# Side-chain replacements in a minibinder against an MPN domain protein

The surface covered by this 72-residue minibinder had two parts: a hydrophobic patch on helices rimmed with lysines, and a neighbouring stretch of loops and strands offering hydrogen bonds. The target was an MPN domain-containing protein from Cytophagales.

Target sequence: MEKILGVGEITVRYCPDLTRPRIRIVSSVSAYEVISTHWVKDAIAHREDFCILCLNRANEVIGYYRVSQGGVSGTVADPKIIFQVALGCHASGIILAHNHPSCNLQPSQADKDLTYKLKQVGKFLDCPVLDHIILTPDQRYFSFADEGIL

Starting binder: GRRKLTSREYHERGYLYPFYRRPPIDPAEELEEFRRLPEREQRIILELLEIRARHGSPEVREFLAAAERVLQ

Backbone model:
Amino acid sequence: MEKILGVGEITVRYCPDLTRPRIRIVSSVSAYEVISTHWVKDAIAHREDFCILCLNRANEVIGYYRVSQGGVSGTVADPKIIFQVALGCHASGIILAHNHPSCNLQPSQADKDLTYKLKQVGKFLDCPVLDHIILTPDQRYFSFADEGIL
Amino acid sequence: GRRKLTSREYHERGYLYPFYRRPPIDPAEELEEFRRLPEREQRIILELLEIRARHGSPEVREFLAAAERVLQ
Repeated sequence: MEKILGVGEITVRYCPDLTRPRIRIVSSVSAYEVISTHWVKDAIAHREDFCILCLNRANEVIGYYRVSQGGVSGTVADPKIIFQVALGCHASGIILAHNHPSCNLQPSQADKDLTYKLKQVGKFLDCPVLDHIILTPDQRYFSFADEGIL
Repeated sequence: GRRKLTSREYHERGYLYPFYRRPPIDPAEELEEFRRLPEREQRIILELLEIRARHGSPEVREFLAAAERVLQ
């Protein structure tokens, strides 16, 4: 029996890798190391991407998800989408990450506003935002938690 | 309470920052914040809470029930 496909079907699947030991996040340094390892190398100097790390209650990384390509503003950084993904993989906390191709480490006001909003939502869900990491192509990073603005 | 050191301050003092700490939750305070949100945001949070409650603690399920009563 053949279906007529006038509308595309989109599915999302969480597929954990149970064959390798999990990485525990203990500081911004370990968070940056995991994030930078998974970052698309072509992209870090050319466009802004926004990603999340999903953590279990022991702060082990259980997933990495690229939320948007080409910016952190607008609808691509929707808290509903971010937390649907995080809760779908059973995260108990998340770390936010995005890059600045310009090598400017300072968060914009938009970065701060988004972080504040996601913190508020995560608090209601008992899935806190634990940090926000900004990466630059010259292998540096800014941590909201390190700088006391989280 | 006393100001907690940032991760940077820990490193400057030669300490390792022990863990990203999860903030304590005060359910009554959280419920009052929830009451003050616009209804559209309340509905979004309720949808997410239903997902969370499937695998969450009894405290999350209690908060979900209280938040549902705010909207009824």

The binder's second and third helices covered target F83, L87, F124 and L125, while its long loop ran past target N59, S92 and D131. All structures and outcomes here were computed, with each verdict resting on a predicted interface and none on an experiment. Each design was made from, and compared with, the best one so far, called the baseline.

## 1. L48V

With L48V in the binder's third helix, predicted binding was far weaker. The leucine had rested against target F83, Q84, L87 and L125, in the middle of the hydrophobic patch. The variant could not be placed reliably, but the shorter valine probably failed to fill that space.

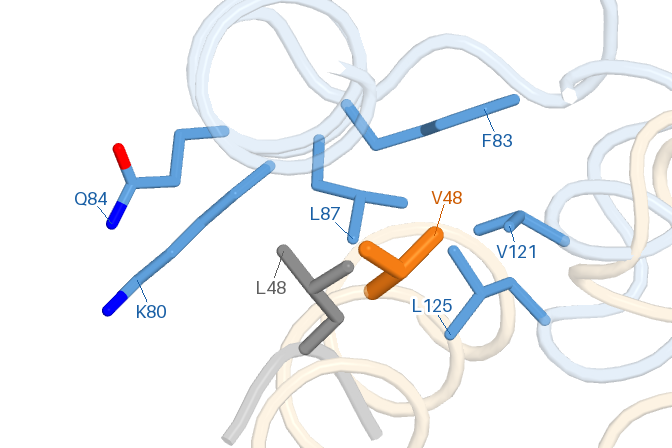
L48V laid onto the earlier pose, with the old side chain gray, the new one orange, and target residues including F83, L87 and L125 blue. In every panel, a dashed line is a polar contact in that particular model; some don't hold up in repeat predictions, and the text doesn't count them.

## 2. R22N

The loop replacement R22N was strongly disfavored by the calculation. Arginine had hydrogen-bonded to target N59 and S92 and to the backbone of N56 and S92. No dependable pose emerged with asparagine, which is polar but presumably too short to span these partners.

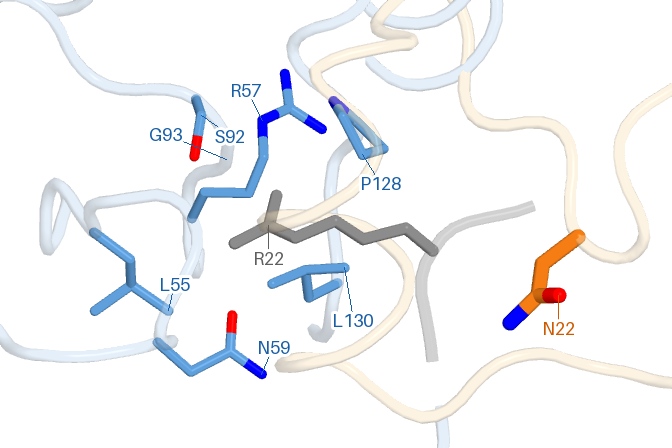
R22N laid onto the earlier pose, near target R57, N59 and S92.

## 3. L48Y

L48Y came out far behind in the prediction. The binder's placement was uncertain, leaving the tyrosine's contacts unknown. Taken with valine, this suggested that the space between target F83, L87 and L125 suited leucine's size and shape, and had little room for a ring with a hydroxyl.

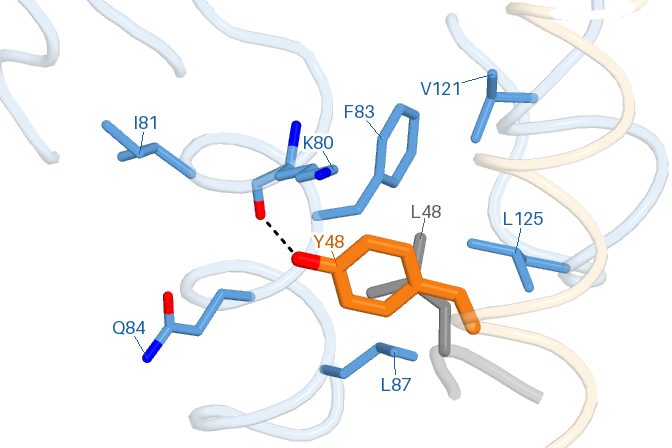
L48Y among target F83, Q84, L87 and L125.

## 4. F63L

F63L, in the fourth helix, was predicted to boost binding greatly and became the baseline. Both side chains packed against target F124, so the local contact did not explain the gain. Farther off, binder H11 met target S30, and binder L16 and Y17 engaged target V26, the latter backbone to backbone, while some contacts with target D146 and L130 disappeared. The smaller residue may have let the binder settle differently.

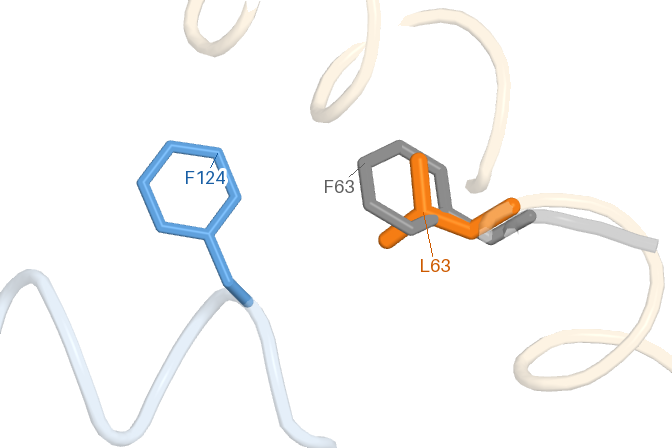
F63L beside target F124.

## 5. F34L and L48K

Together, F34L and L48K were predicted to impair binding severely. Binder F34 had leaned on target F124 and L48 had occupied the hydrophobic patch, but the variant had no trustworthy pose. Burying a lysine near target K80 was a plausible cost, although the two replacements could not be separated.

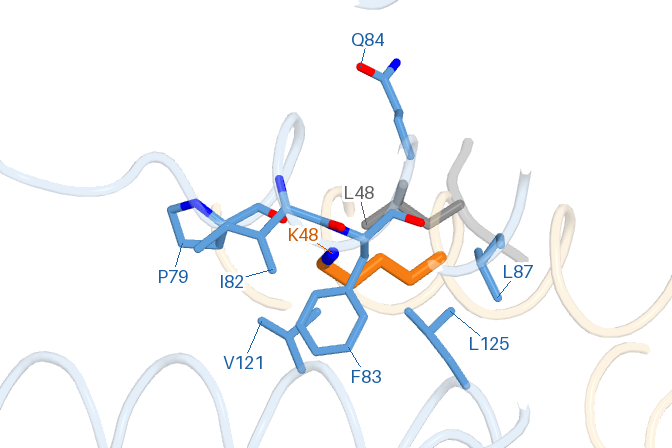
L48K laid onto the earlier pose, near target F83, L87 and L125.

## 6. H11D and R22S

The design carrying H11D and R22S came out behind in the prediction. In the first helix, histidine had touched target V29 and S30, whereas aspartate only grazed V26 and S27. Serine kept none of the arginine's hydrogen bonds to target N56, N59 and S92. Either loss could have mattered.

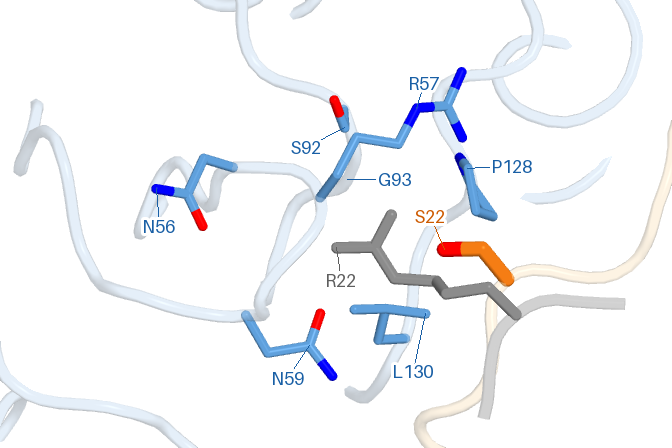
R22S near target N56, N59 and S92.

## 7. E30Q

E30Q, in the second helix, left predicted binding about the same and was not kept. Glutamine still lay against target K123 and F124 but gave up the salt bridge to K123. That charge pair seemed dispensable, perhaps because binder E33 could pair with the same lysine.

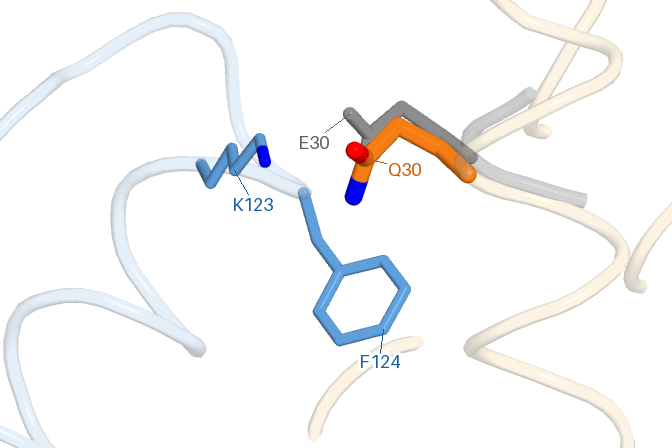
E30Q beside target K123 and F124.

## 8. R22P

The calculation heavily disfavored R22P. Proline touched target P128 but had no donors to replace the arginine's hydrogen bonds. The pose shifted, bringing binder F19 onto target I25, L55 and N59 and breaking the backbone bond between binder Y17 and target V26. As with asparagine and serine, the missing long donor was the likely problem.

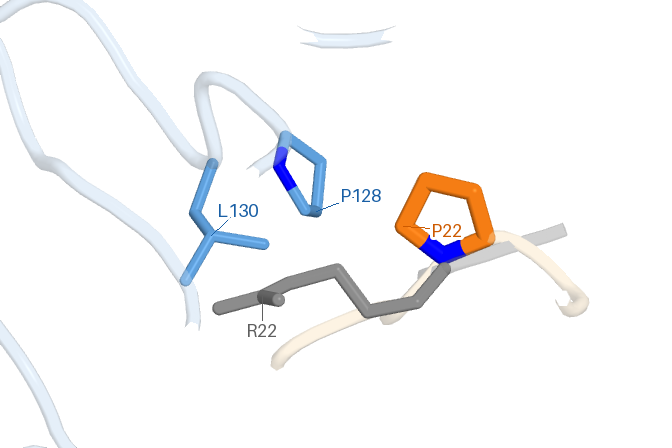
R22P near target P128 and L130, with the old binder laid onto the new pose.

## 9. I25F

Predicted binding was stronger with the loop replacement I25F, which joined F63L in the baseline. Isoleucine had contacted only target D126, and phenylalanine reached F124 as well, plausibly covering more of the hydrophobic patch's edge. Elsewhere, binder S7 gained hydrogen bonds to target S28, while binder R52 lost a salt bridge to target D126.

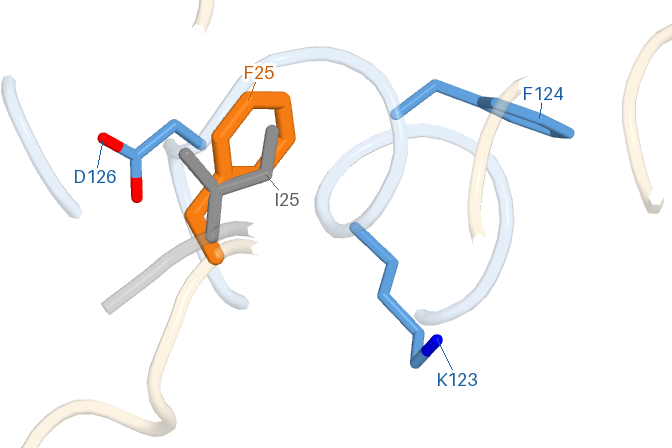
I25F beside target K123, F124 and D126.

## 10. F25H

F25H was predicted to diminish binding sharply, so phenylalanine stayed. Histidine lost target F124 and only brushed D126, and binder E33 also came away from F124. Since both isoleucine and phenylalanine fared better, the position appeared to need hydrophobic bulk, which a small polar ring could not supply.

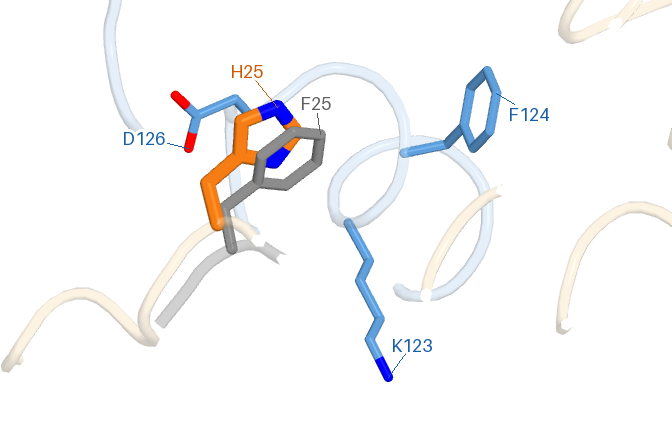
F25H beside target K123, F124 and D126.

## 11. R52V

R52V, in the third helix, fell far behind the baseline in the prediction. Arginine had packed against target L87 and L125 and hydrogen-bonded to the backbone of L125 and D126. Valine retained only the L87 contact. The lost interactions apparently outweighed any relief from removing a positive charge near target R57.

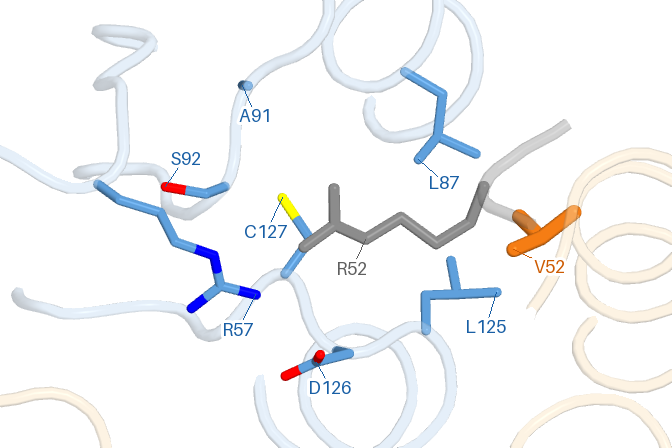
R52V among target R57, L87, L125 and D126.

## 12. E41D and H55Y

Combining E41D and H55Y made little difference to predicted binding, and neither was carried forward. The shorter aspartate lost the salt bridge to target K117. At the other end of the third helix, tyrosine kept histidine's contact with target H90, added L87 and A91, and bonded to the A91 backbone. A loss and a gain may have cancelled, or both may have been minor.

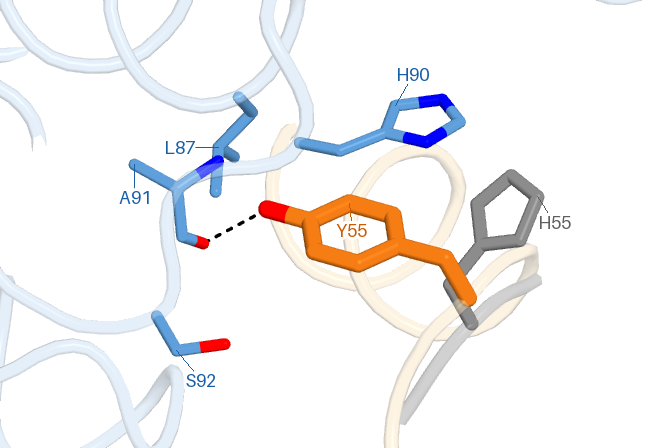
H55Y near target L87, H90 and A91.

## 13. E47D and L49R

Predicted binding was much weaker with E47D and L49R. Binder E47 had paired with target K80, and binder L49 had lain against target L125. The variant could not be positioned with confidence. A shortened acid and a charge at a hydrophobic contact were both reasonable suspects, and neither was tested alone.

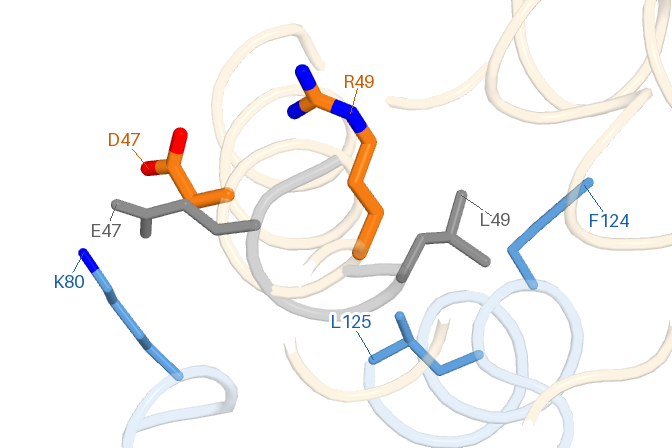
E47D and L49R with target K80, F124 and L125.

## 14. Y15E and F19P

The loop pair Y15E and F19P was favored by the calculation, and both entered the baseline. Position 15 skimmed target V26 before and after, and proline made less contact with target A145 than phenylalanine had, so direct contacts did not explain the gain. Binder Y17 acquired packing and a hydrogen bond with target D146, suggesting an adjustment of the loop that either replacement could have caused.

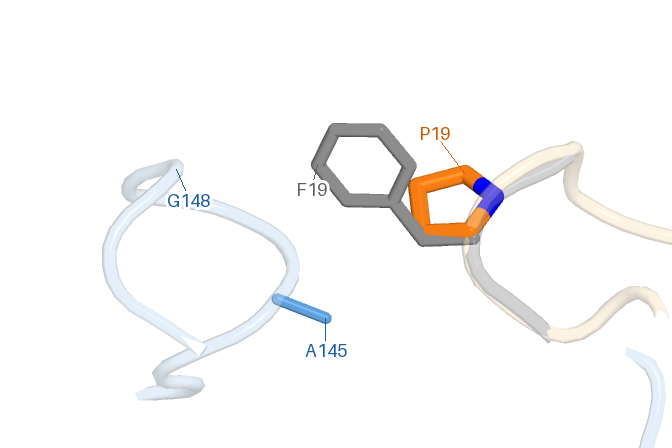
F19P near target A145 and G148.

## 15. P19D

P19D came out level in the prediction, and proline was retained. Aspartate sat more fully against target A145. Binder S7 regained a hydrogen bond to target D146, while binder Y17 lost its own and the first helix lost bonds to target S27 and S28. Proline's rigidity therefore seemed unnecessary here.

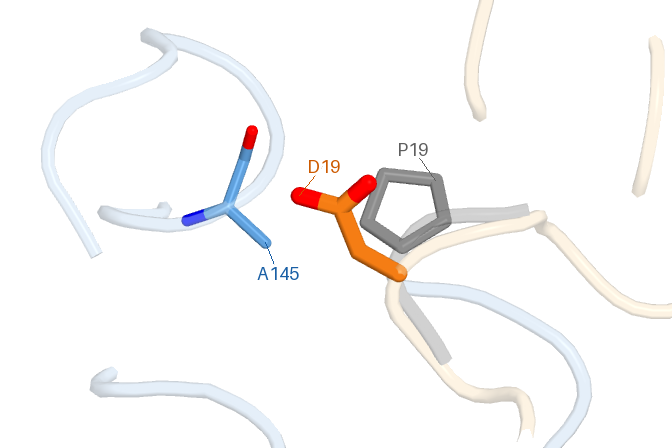
P19D beside target A145.

## 16. H55S

With H55S, predicted binding was essentially unchanged and the baseline stood. Histidine had packed against and hydrogen-bonded to target H90, which serine scarcely reached. This contact at the end of the helix probably contributed little.

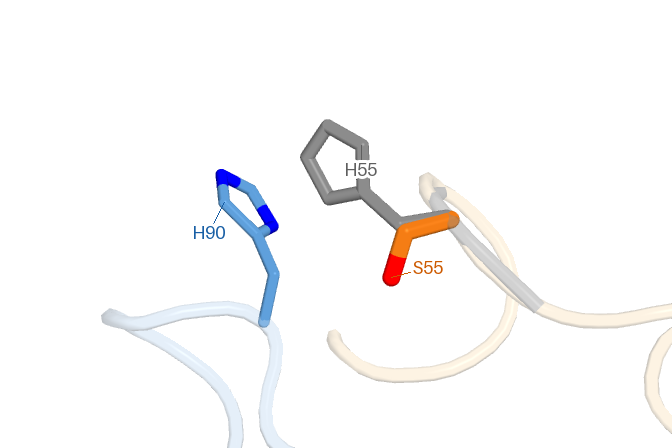
H55S beside target H90.

## 17. P19A

The calculation neither favored nor disfavored P19A, which was not adopted. Like proline, alanine made only glancing contact with target L130 and A145. Three quite different residues had now fared alike, suggesting a tolerant position.

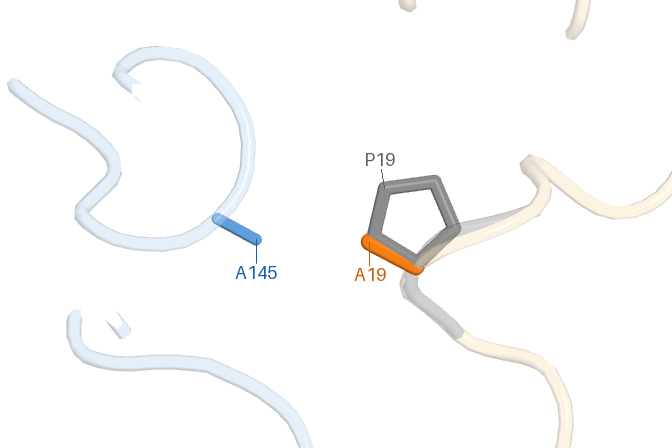
P19A beside target A145.

## 18. Y20M

Y20M finished about even in the prediction, leaving the baseline in place. Methionine kept the loop's packing against target S27, S28 and D131, but lost I25, I95 and the hydrogen bonds to N59 and D131. Despite the tyrosine's many contacts, a flexible nonpolar side chain apparently sufficed.

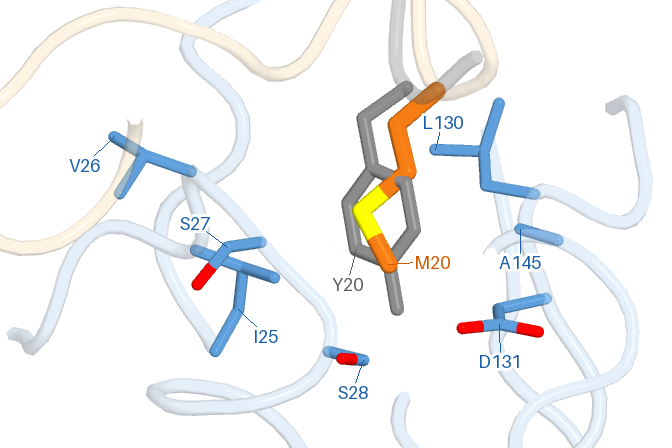
Y20M among target I25, S27, S28 and D131.

## The best design and what the target wants

Design 14 was the best overall. It carried Y15E, F19P, I25F and F63L, and its predicted binding was far stronger than that of the start, with a confidently modelled interface.

Final binder: GRRKLTSREYHERGELYPPYRRPPFDPAEELEEFRRLPEREQRIILELLEIRARHGSPEVRELLAAAERVLQ

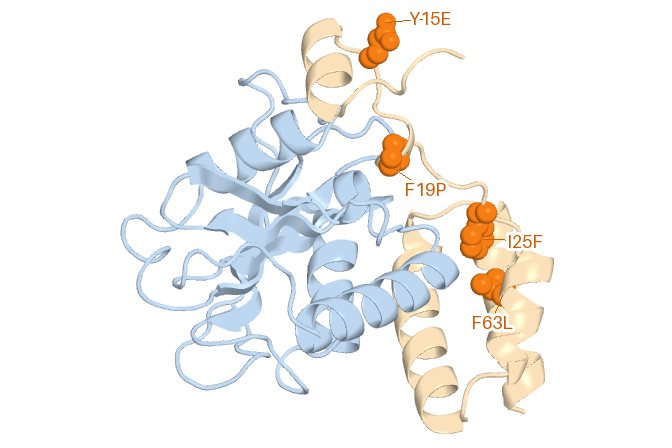
The final complex, with the target pale blue, the binder pale orange and the side chains that differ from the start as orange spheres.

The predictions favored a binder anchored by L48 in the patch formed by target F83, L87 and L125, and by two arginines reaching the target backbone: R22 at N56 and S92, and R52 at L125 and D126. Near target F124, they preferred a large hydrophobic ring at binder position 25 and leucine over phenylalanine at 63. E15 and P19 were favored as a pair, though aspartate or alanine served equally at 19. The binder also tolerated methionine at 20, glutamine at 30 and serine at 55.

The calculation argued against valine or tyrosine at binder position 48, shorter residues in place of either arginine, and a polar ring at 25. Positive charge at 48 or 49 also looked risky, although each was tried only alongside another replacement.